The surface covered by the binder was a largely hydrophobic patch of helices and connecting loops, with an aspartate and an arginine among its nonpolar side chains. It belonged to a putative toxin-antitoxin system antitoxin component (TIGR02293 family) from Halomonas, and the binder was a nanobody of 125 residues.

Target sequence: MTPQQKQPHPDKNGPSHPEGKISNADADKIWESAIELFGGNEALARDWMNTEAMALDWRKPIDVMVDDPTAVMDLITRVAYGVYT

Starting nanobody, numbered sequentially rather than by an antibody scheme: EVQLVESGGGLVQPGGSLRLSCAASGFTISDFAMAWFRQAPGKEREGVSGIILSDGSTYYADSVKGRFTISSDNAKNTVYLQMNSLRPEDTAVYYCARGPPRIGDVLDPELWYYWGKGTLVTVSS

The two are predicted to dock like this:
């Protein structure tokens, strides 16, 4: 039997810390911003966070923010302020 | 369960009229913004008209101003699009959408969430 060498640290870098995990600070900022879109209504913000969005390739903001919190914050900013081009 | 069900589409001659309805269930439309979008074959989905229900503000694409009117009946939880003086270029699938009550660009389809399945409008001789 030839075990492939166990590589306790096979990569040149350690694991990227937020793959599939968002920091508490990033999550809090996103939730606060989403709640503000709905005038402080947490239930409506939760509904928005759990609904597929065209801007996110029909993924839910709550799922996208785990891998790409910047994309969710950018969407919230566009909703709140618009973008003229 | 949140649903948006469009109806009222069909075949109409140029110059004719149609009224589209968007019946909402699972939420109260007066808490949101509501809009109509359309998509013709080979084209991107484009904004037609929107209404911010909190203050009654209405918005129209330049191509439909003066011909289309958006309205709501809050008691029926329904939004309407009255389409007059229809032209062949109005041929498209028309979609109803729900948006946040604060929405910075009403005619931008990417800012909307919850979409109906659409109703086909064909304007042809």
């Amino acid at each position: 039997m030839t075990p492939q060498q166990k590589q306790p640290h096979p990569d040149k870098n350690g694991p990227s810390h937020p793959e599939g995990k968002i920091s508490n600070a990033d999550a809090d900022k996103i939730w606060e911003s989403a709640i503000e879109l709905f005038g402080g209504n947490e239930a409506l913000a939760r509904d928005w966070m759990n609904t597929e969005a065209m801007a996110l390739d029909w993924r839910k903001p709550i799922d996208v923010m785990v891998d790409d919190p910047t994309a969710v914050m950018d969407l919230i900013t566009r909703v709140a302020y618009g973008v003229y081009t | 369960e949140v649903q948006l069900v469009e109806s009222g589409g069909g075949l109409v001659q140029p110059g004719g009229s149609l009224r589209l309805s968007c019946a909402a269930s699972g939420f109260t439309i007066s808490d949101f913004a509501m809009a109509w979008f359309r998509q013709a074959p080979g084209k991107e989905r484009e904004g037609v008209s929107g209404i911010i229900l909190s203050d009654g503000s209405t918005y129209y694409a330049d191509s439909v101003k003066g011909r289309f009117t958006i309205s709501s009946d809050n008691a029926k939880n329904t939004v309407y699009l009255q389409m007059n003086s229809l032209r062949p270029e109005d041929t498209a699938v028309y979609y109803c959408a729900r948006g946040p009550p604060r929405i910075g660009d009403v005619l931008d389809p990417e800012l909307w969430y919850y979409w109906g399945k659409g109703t086909l409008v064909t304007v042809s001789s």

The nanobody's CDR3 made most of the contacts, reaching target F38, the stretch from D47 to A55, and the helix bearing R78 and V79. Each variant was made from the incumbent, the best design up to that point, and compared with it. All structures were computed, as was every verdict on whether binding rose, fell or held steady; nothing was measured.

## Variant 1: Y113L

In terms of predicted binding, Y113L was a large improvement over the starting design. The CDR3 tyrosine had rested against target F38, W48 and T51. Leucine gave up F38, kept W48 and T51, and added A53. Nearby, binder Y114 settled against target W48 and hydrogen-bonded to its backbone, while binder P100 reached target L37, although the salt bridge from binder R98 to target D47 was lost. The smaller aliphatic side chain probably let the loop seat more closely. This variant became the incumbent.

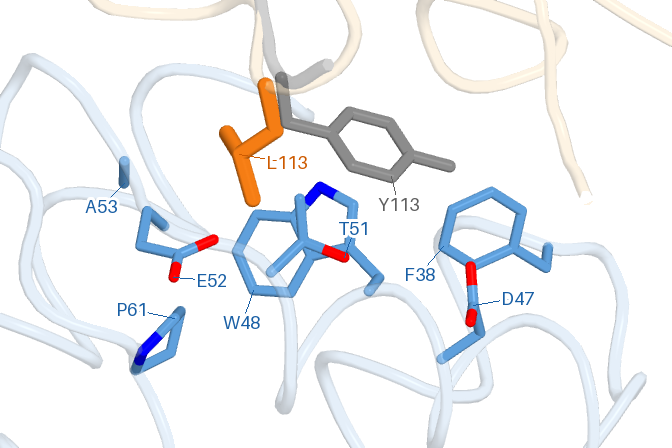
Y113L beside target F38, W48, T51 and A53, with the old side chain in gray, the new one in orange and target residues in blue. Only one of the repeated predictions is pictured each time, with dashes for its possible hydrogen bonds; the discussion ignores those that don't recur across predictions.

## Variant 2: E110R/Y114D

With E110R/Y114D, the binder was expected to bind far less tightly. In CDR3, arginine at 110 kept the contact with target A55 but replaced a salt bridge to target R78 with a like charge. Y114 had lain against target D47, W48 and T51 and hydrogen-bonded there, whereas aspartate only grazed T51 and brought negative charge toward D47. Binder L113 also lost touch with target T51 and A53. Either mutation could have been responsible, and neither was kept.

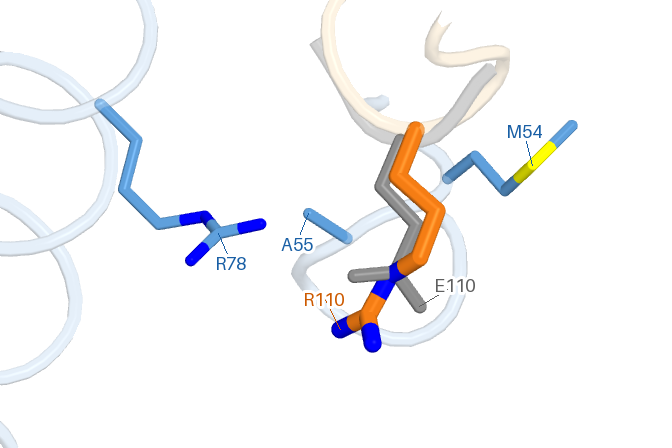
E110R with target M54, A55 and R78.

## Variant 3: G104N

G104N was likely to be highly detrimental to binding. The CDR3 glycine formed a backbone-to-backbone hydrogen bond with target V79. Asparagine preserved it, touched target Y81 and G82, and hydrogen-bonded to the Y81 backbone, while binder Y114 lost its packing against target W48. The contacts hardly explained so large a setback. Glycine can adopt backbone angles that are costly for other residues, and the loop may have depended on that freedom.

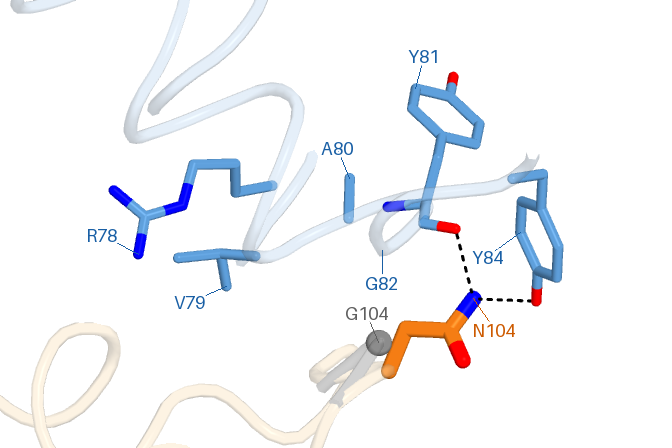
G104N with target V79, Y81 and G82.

## Variant 4: F32W

F32W was a long step backward in predicted binding. This CDR1 phenylalanine had nestled against target F38 and L44, and with tryptophan the complex could not be modelled reliably. No new contacts could therefore be read, but the larger indole may have been too bulky for the space beside those hydrophobic residues.

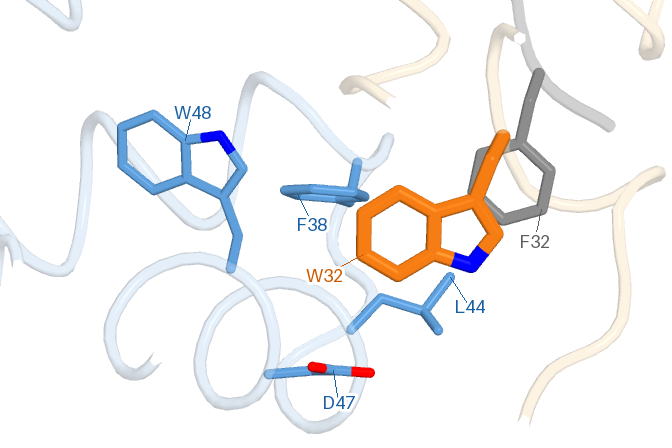
F32W with target F38 and L44.

## Variant 5: I103P/L113I

The I103P/L113I binder was expected to hold the target much more weakly. In the incumbent's CDR3, I103 met target V79 and L113 met target W48, T51 and A53; the variant yielded no trustworthy binding geometry. Proline restricts the backbone, here directly beside G104, and isoleucine branches closer to the main chain than leucine does. Either could have disturbed the loop, and their effects could not be separated.

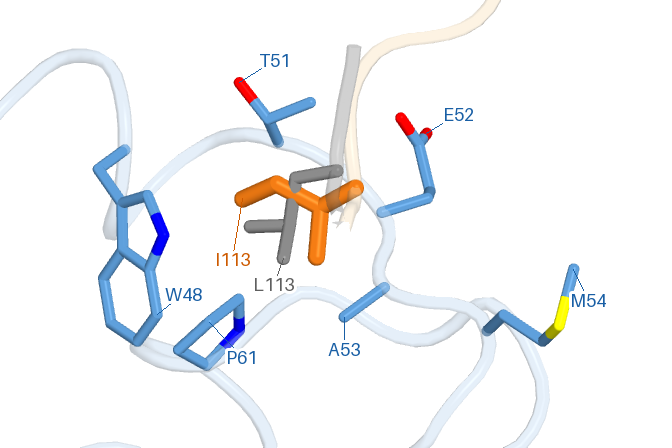
L113I with target W48, T51 and A53.

## Variant 6: G104M/L111G

G104M/L111G was predicted to harm binding severely. Methionine retained the backbone hydrogen bond to target V79 and added contact with target Y81 and G82. Further along CDR3, L111 had leaned on target R78 and V79, but glycine merely brushed V79. Binder R45 and P109 parted from target M54, and Y114 lost its bond to the target W48 backbone. New links from binder R98 to target D47 and from binder R102 to target L37 evidently did not compensate. Both the added side chain and the deleted one were plausible causes.

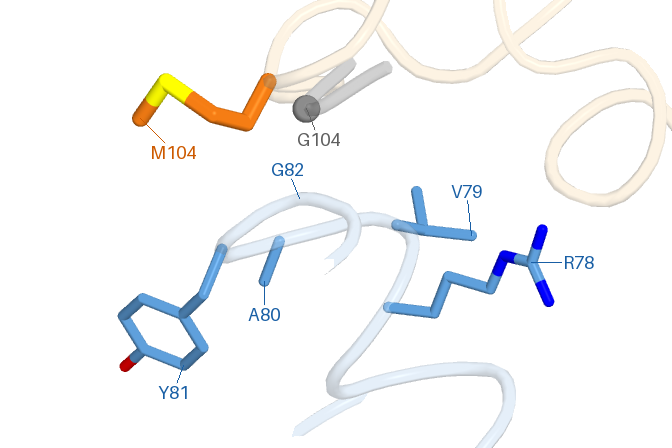
G104M with target V79, Y81 and G82.

## Variant 7: L113Q

For binding, L113Q was a computed step backward from the incumbent. Glutamine covered the same target residues as leucine, W48, T51 and A53, and added hydrogen bonds to W48 and to the backbone of W48 and T51. However, binder P100 lost target L37, and binder Y114 no longer packed against W48. An amide must shed water to enter an interface, and the new bonds may not have repaid that cost.

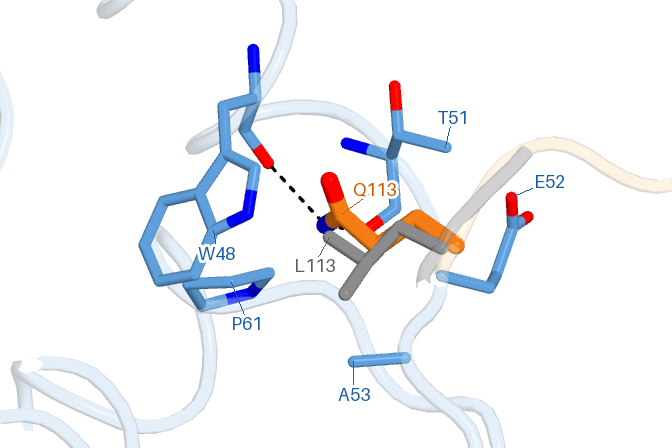
L113Q with target W48, T51 and A53.

## Variant 8: G104Y/L113V

With G104Y/L113V, much weaker binding was expected. Tyrosine kept the backbone bond to target V79 and lay against target Y81 and G82, and binder R102 also engaged Y81. Valine still reached target W48, T51 and A53, but its neighbor Y114 lost hydrogen bonds to target D47 and the W48 backbone, along with its packing against W48. The shorter valine may have shifted that part of the loop, although the loss of glycine at 104 could have sufficed.

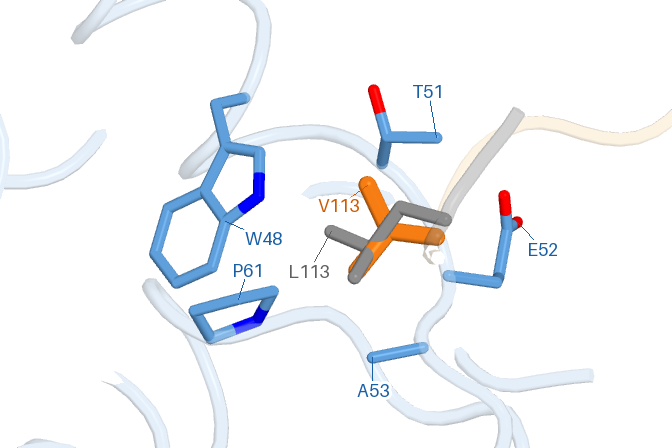
L113V with target W48, T51 and A53.

## Variant 9: D108Y/L111I

D108Y/L111I was likely to be very damaging to binding. D108, in CDR3, had formed a salt bridge with target R78, which tyrosine replaced with a hydrogen bond. Isoleucine at 111 kept leucine's contacts with target R78 and V79 and extended to L75. The lost charge pairing was the more obvious suspect, but the altered branching at 111 could not be excluded.

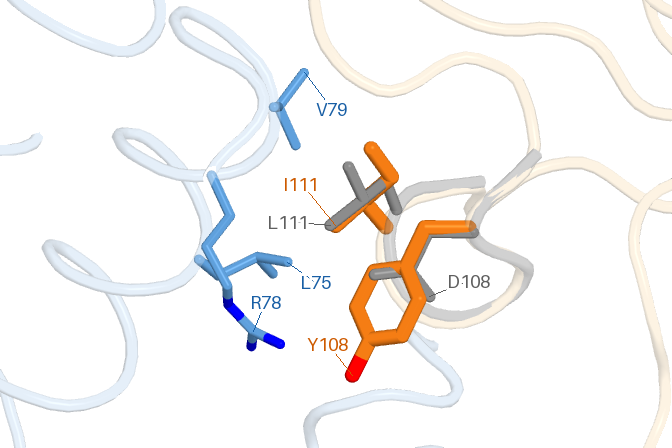
D108Y and L111I with target L75, R78 and V79.

## Variant 10: I103V/E110L

In terms of modelled binding, I103V/E110L improved on the incumbent. Valine at 103 retained only a faint contact with target V79. Leucine at 110 surrendered glutamate's salt bridge to target R78, kept A55 and gained M54, which binder P109 ceased to touch. Hydrophobic contact with methionine and alanine may have been worth more than the ion pair, particularly with binder D108 still available to R78, though neither mutation was tested alone. Both joined Y113L in the new incumbent.

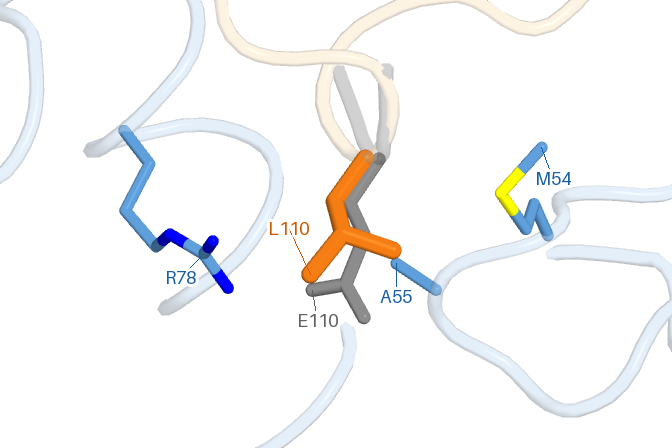
E110L with target M54, A55 and R78.

## Variant 11: D105N/L111N

With D105N/L111N, the binder was expected to bind less tightly. D105, in CDR3, had only skimmed target G82 and V83, and asparagine skimmed G82 alone. At 111, asparagine stayed against target R78 and V79 and added a hydrogen bond to R78. A polar amide probably suited the valine and the aliphatic stem of the arginine less well than leucine had, but removing the charge at 105 may also have mattered.

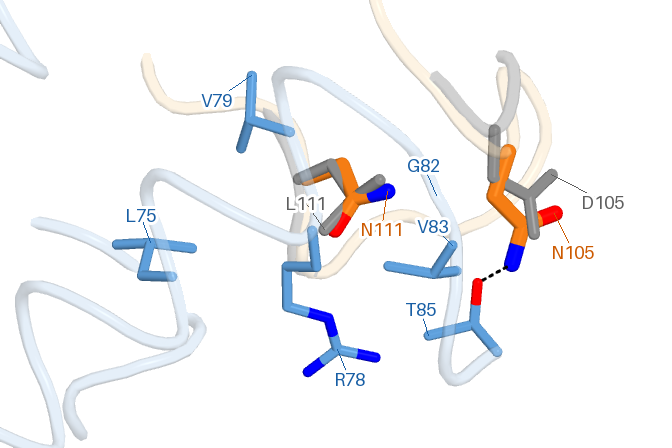
D105N and L111N with target R78, V79, G82 and V83.

## Variant 12: G104P

G104P was predicted to be strongly detrimental to binding. Where glycine had bonded to the backbone of target V79, proline left no credible model of the complex. Proline has no amide hydrogen to donate and little torsional freedom, so it probably could not reproduce the backbone arrangement that glycine allowed.

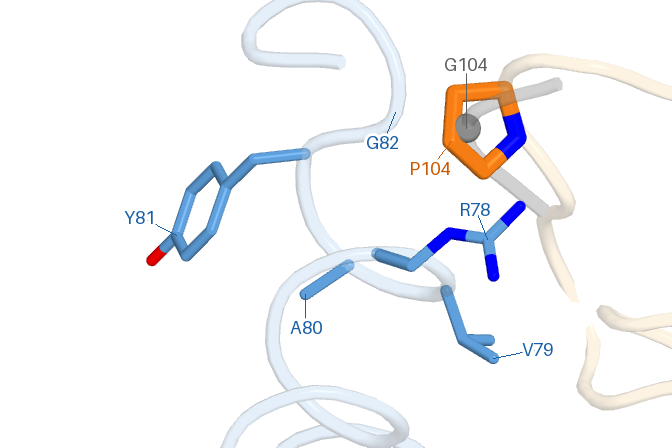
G104P with target V79 and its neighbors R78 and A80.

## Variant 13: L111D

In computed binding, L111D fell far behind the incumbent. Leucine had covered target R78 and V79, and with aspartate no dependable placement of the binder emerged. A carboxylate might seem a natural partner for R78, but this position apparently called for nonpolar contact, and burying a charge against V79 would have been costly.

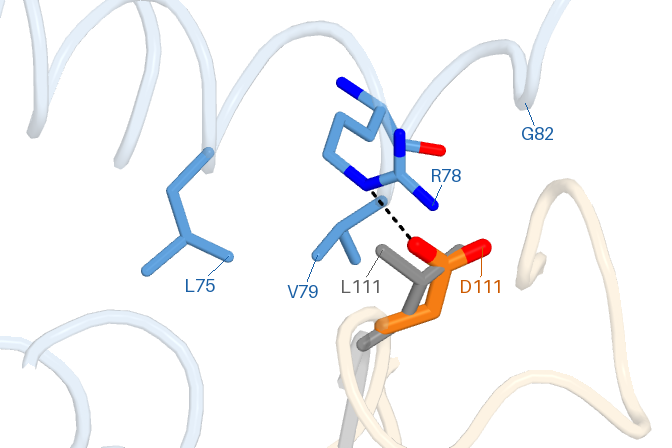
L111D with target L75, R78 and V79.

## Variant 14: L113G

With L113G, the binder was expected to bind far more weakly. Leucine's packing against target W48, T51 and A53 dwindled to glancing contact with T51 and E52. The salt bridge from binder R98 to target D47 returned without rescuing the variant. The earlier gain from Y113L thus seemed to reflect leucine's own fit as well as the removal of a bulky ring.

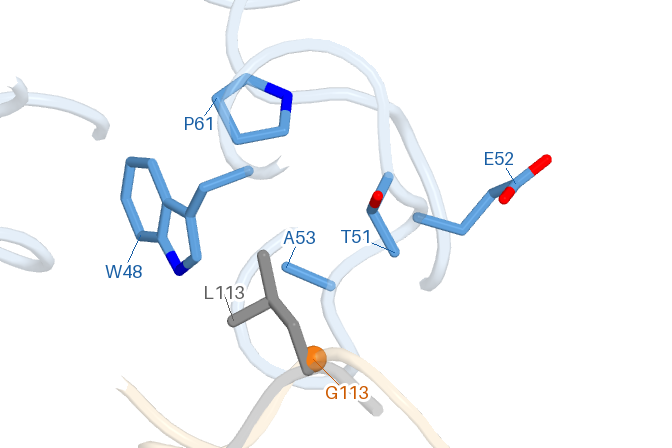
L113G with target W48, T51, E52 and A53.

## Variant 15: G104E

G104E was likely to cost a great deal of binding. Like asparagine, methionine and tyrosine before it, glutamate kept the backbone bond to target V79 and added contact with target Y81 and G82. The contacts again offered no explanation. Since every replacement fared badly whatever its chemistry, a conformational need for glycine was the simplest inference.

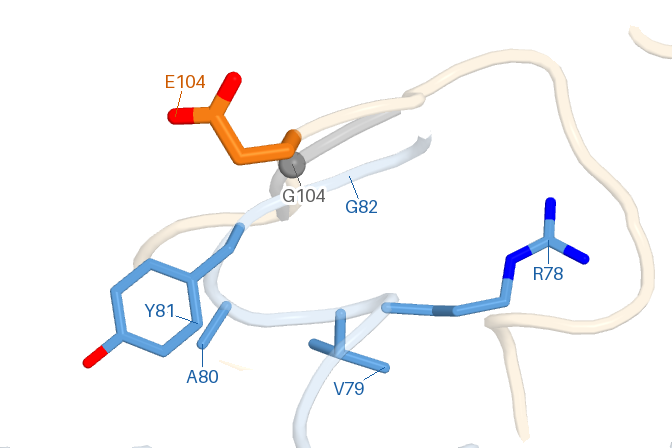
G104E with target V79, Y81 and G82.

## Variant 16: P101L

In terms of predicted binding, P101L was a step backward. The CDR3 proline had sat against target F38. Leucine kept that contact and gained a backbone-to-backbone hydrogen bond with target L37, so the contacts did not account for the decline. Proline may have helped by holding the loop in shape before binding.

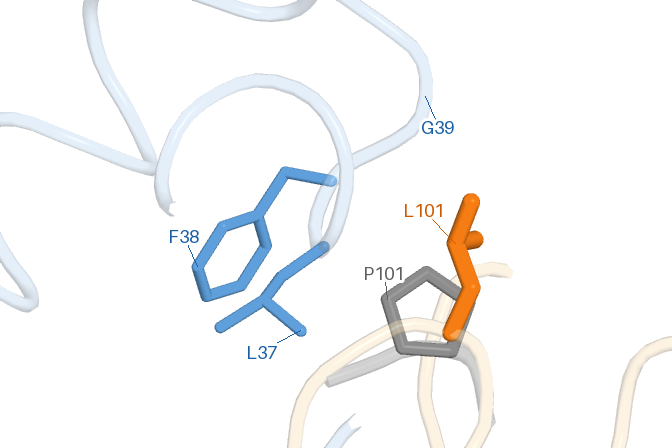
P101L with target L37 and F38.

The best design overall was variant 10, carrying I103V, E110L and Y113L. It was predicted to bind far better than the starting nanobody, and its interface was modelled with confidence.

Final sequence: EVQLVESGGGLVQPGGSLRLSCAASGFTISDFAMAWFRQAPGKEREGVSGIILSDGSTYYADSVKGRFTISSDNAKNTVYLQMNSLRPEDTAVYYCARGPPRVGDVLDPLLWLYWGKGTLVTVSS

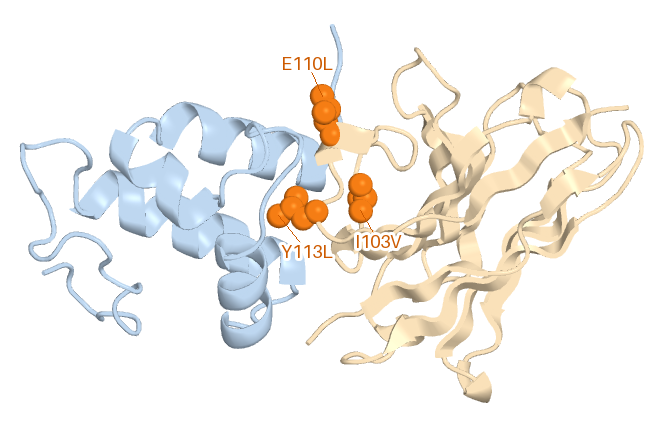
The whole final complex, with the target in pale blue, the binder in pale orange and the side chains that differ from the start as orange spheres.

The predictions favored a binder that met this surface with closely fitted hydrophobic side chains. Leucine was preferred at 113, against target W48, T51 and A53, and at 111, against target R78 and V79. Leucine at 110, over target M54 and A55, was favored in combination with valine at 103. Binder F32, P100 and P101 covered target F38 and its surroundings, while framework R45 and W115, never varied, met target M54.

The favored polar anchors were the backbone of binder G104 bonded to target V79, D108 paired with target R78, and Y114 bonded around target D47, W48 and T51, although the last two were changed only in double mutants. The predictions argued against replacing glycine at 104 or proline at 101, enlarging F32, and putting polar residues or glycine at 111 or 113. Extra hydrogen bonds and contacts repeatedly accompanied weaker predicted binding, which suggested that nonpolar fit and the shape of CDR3 mattered more.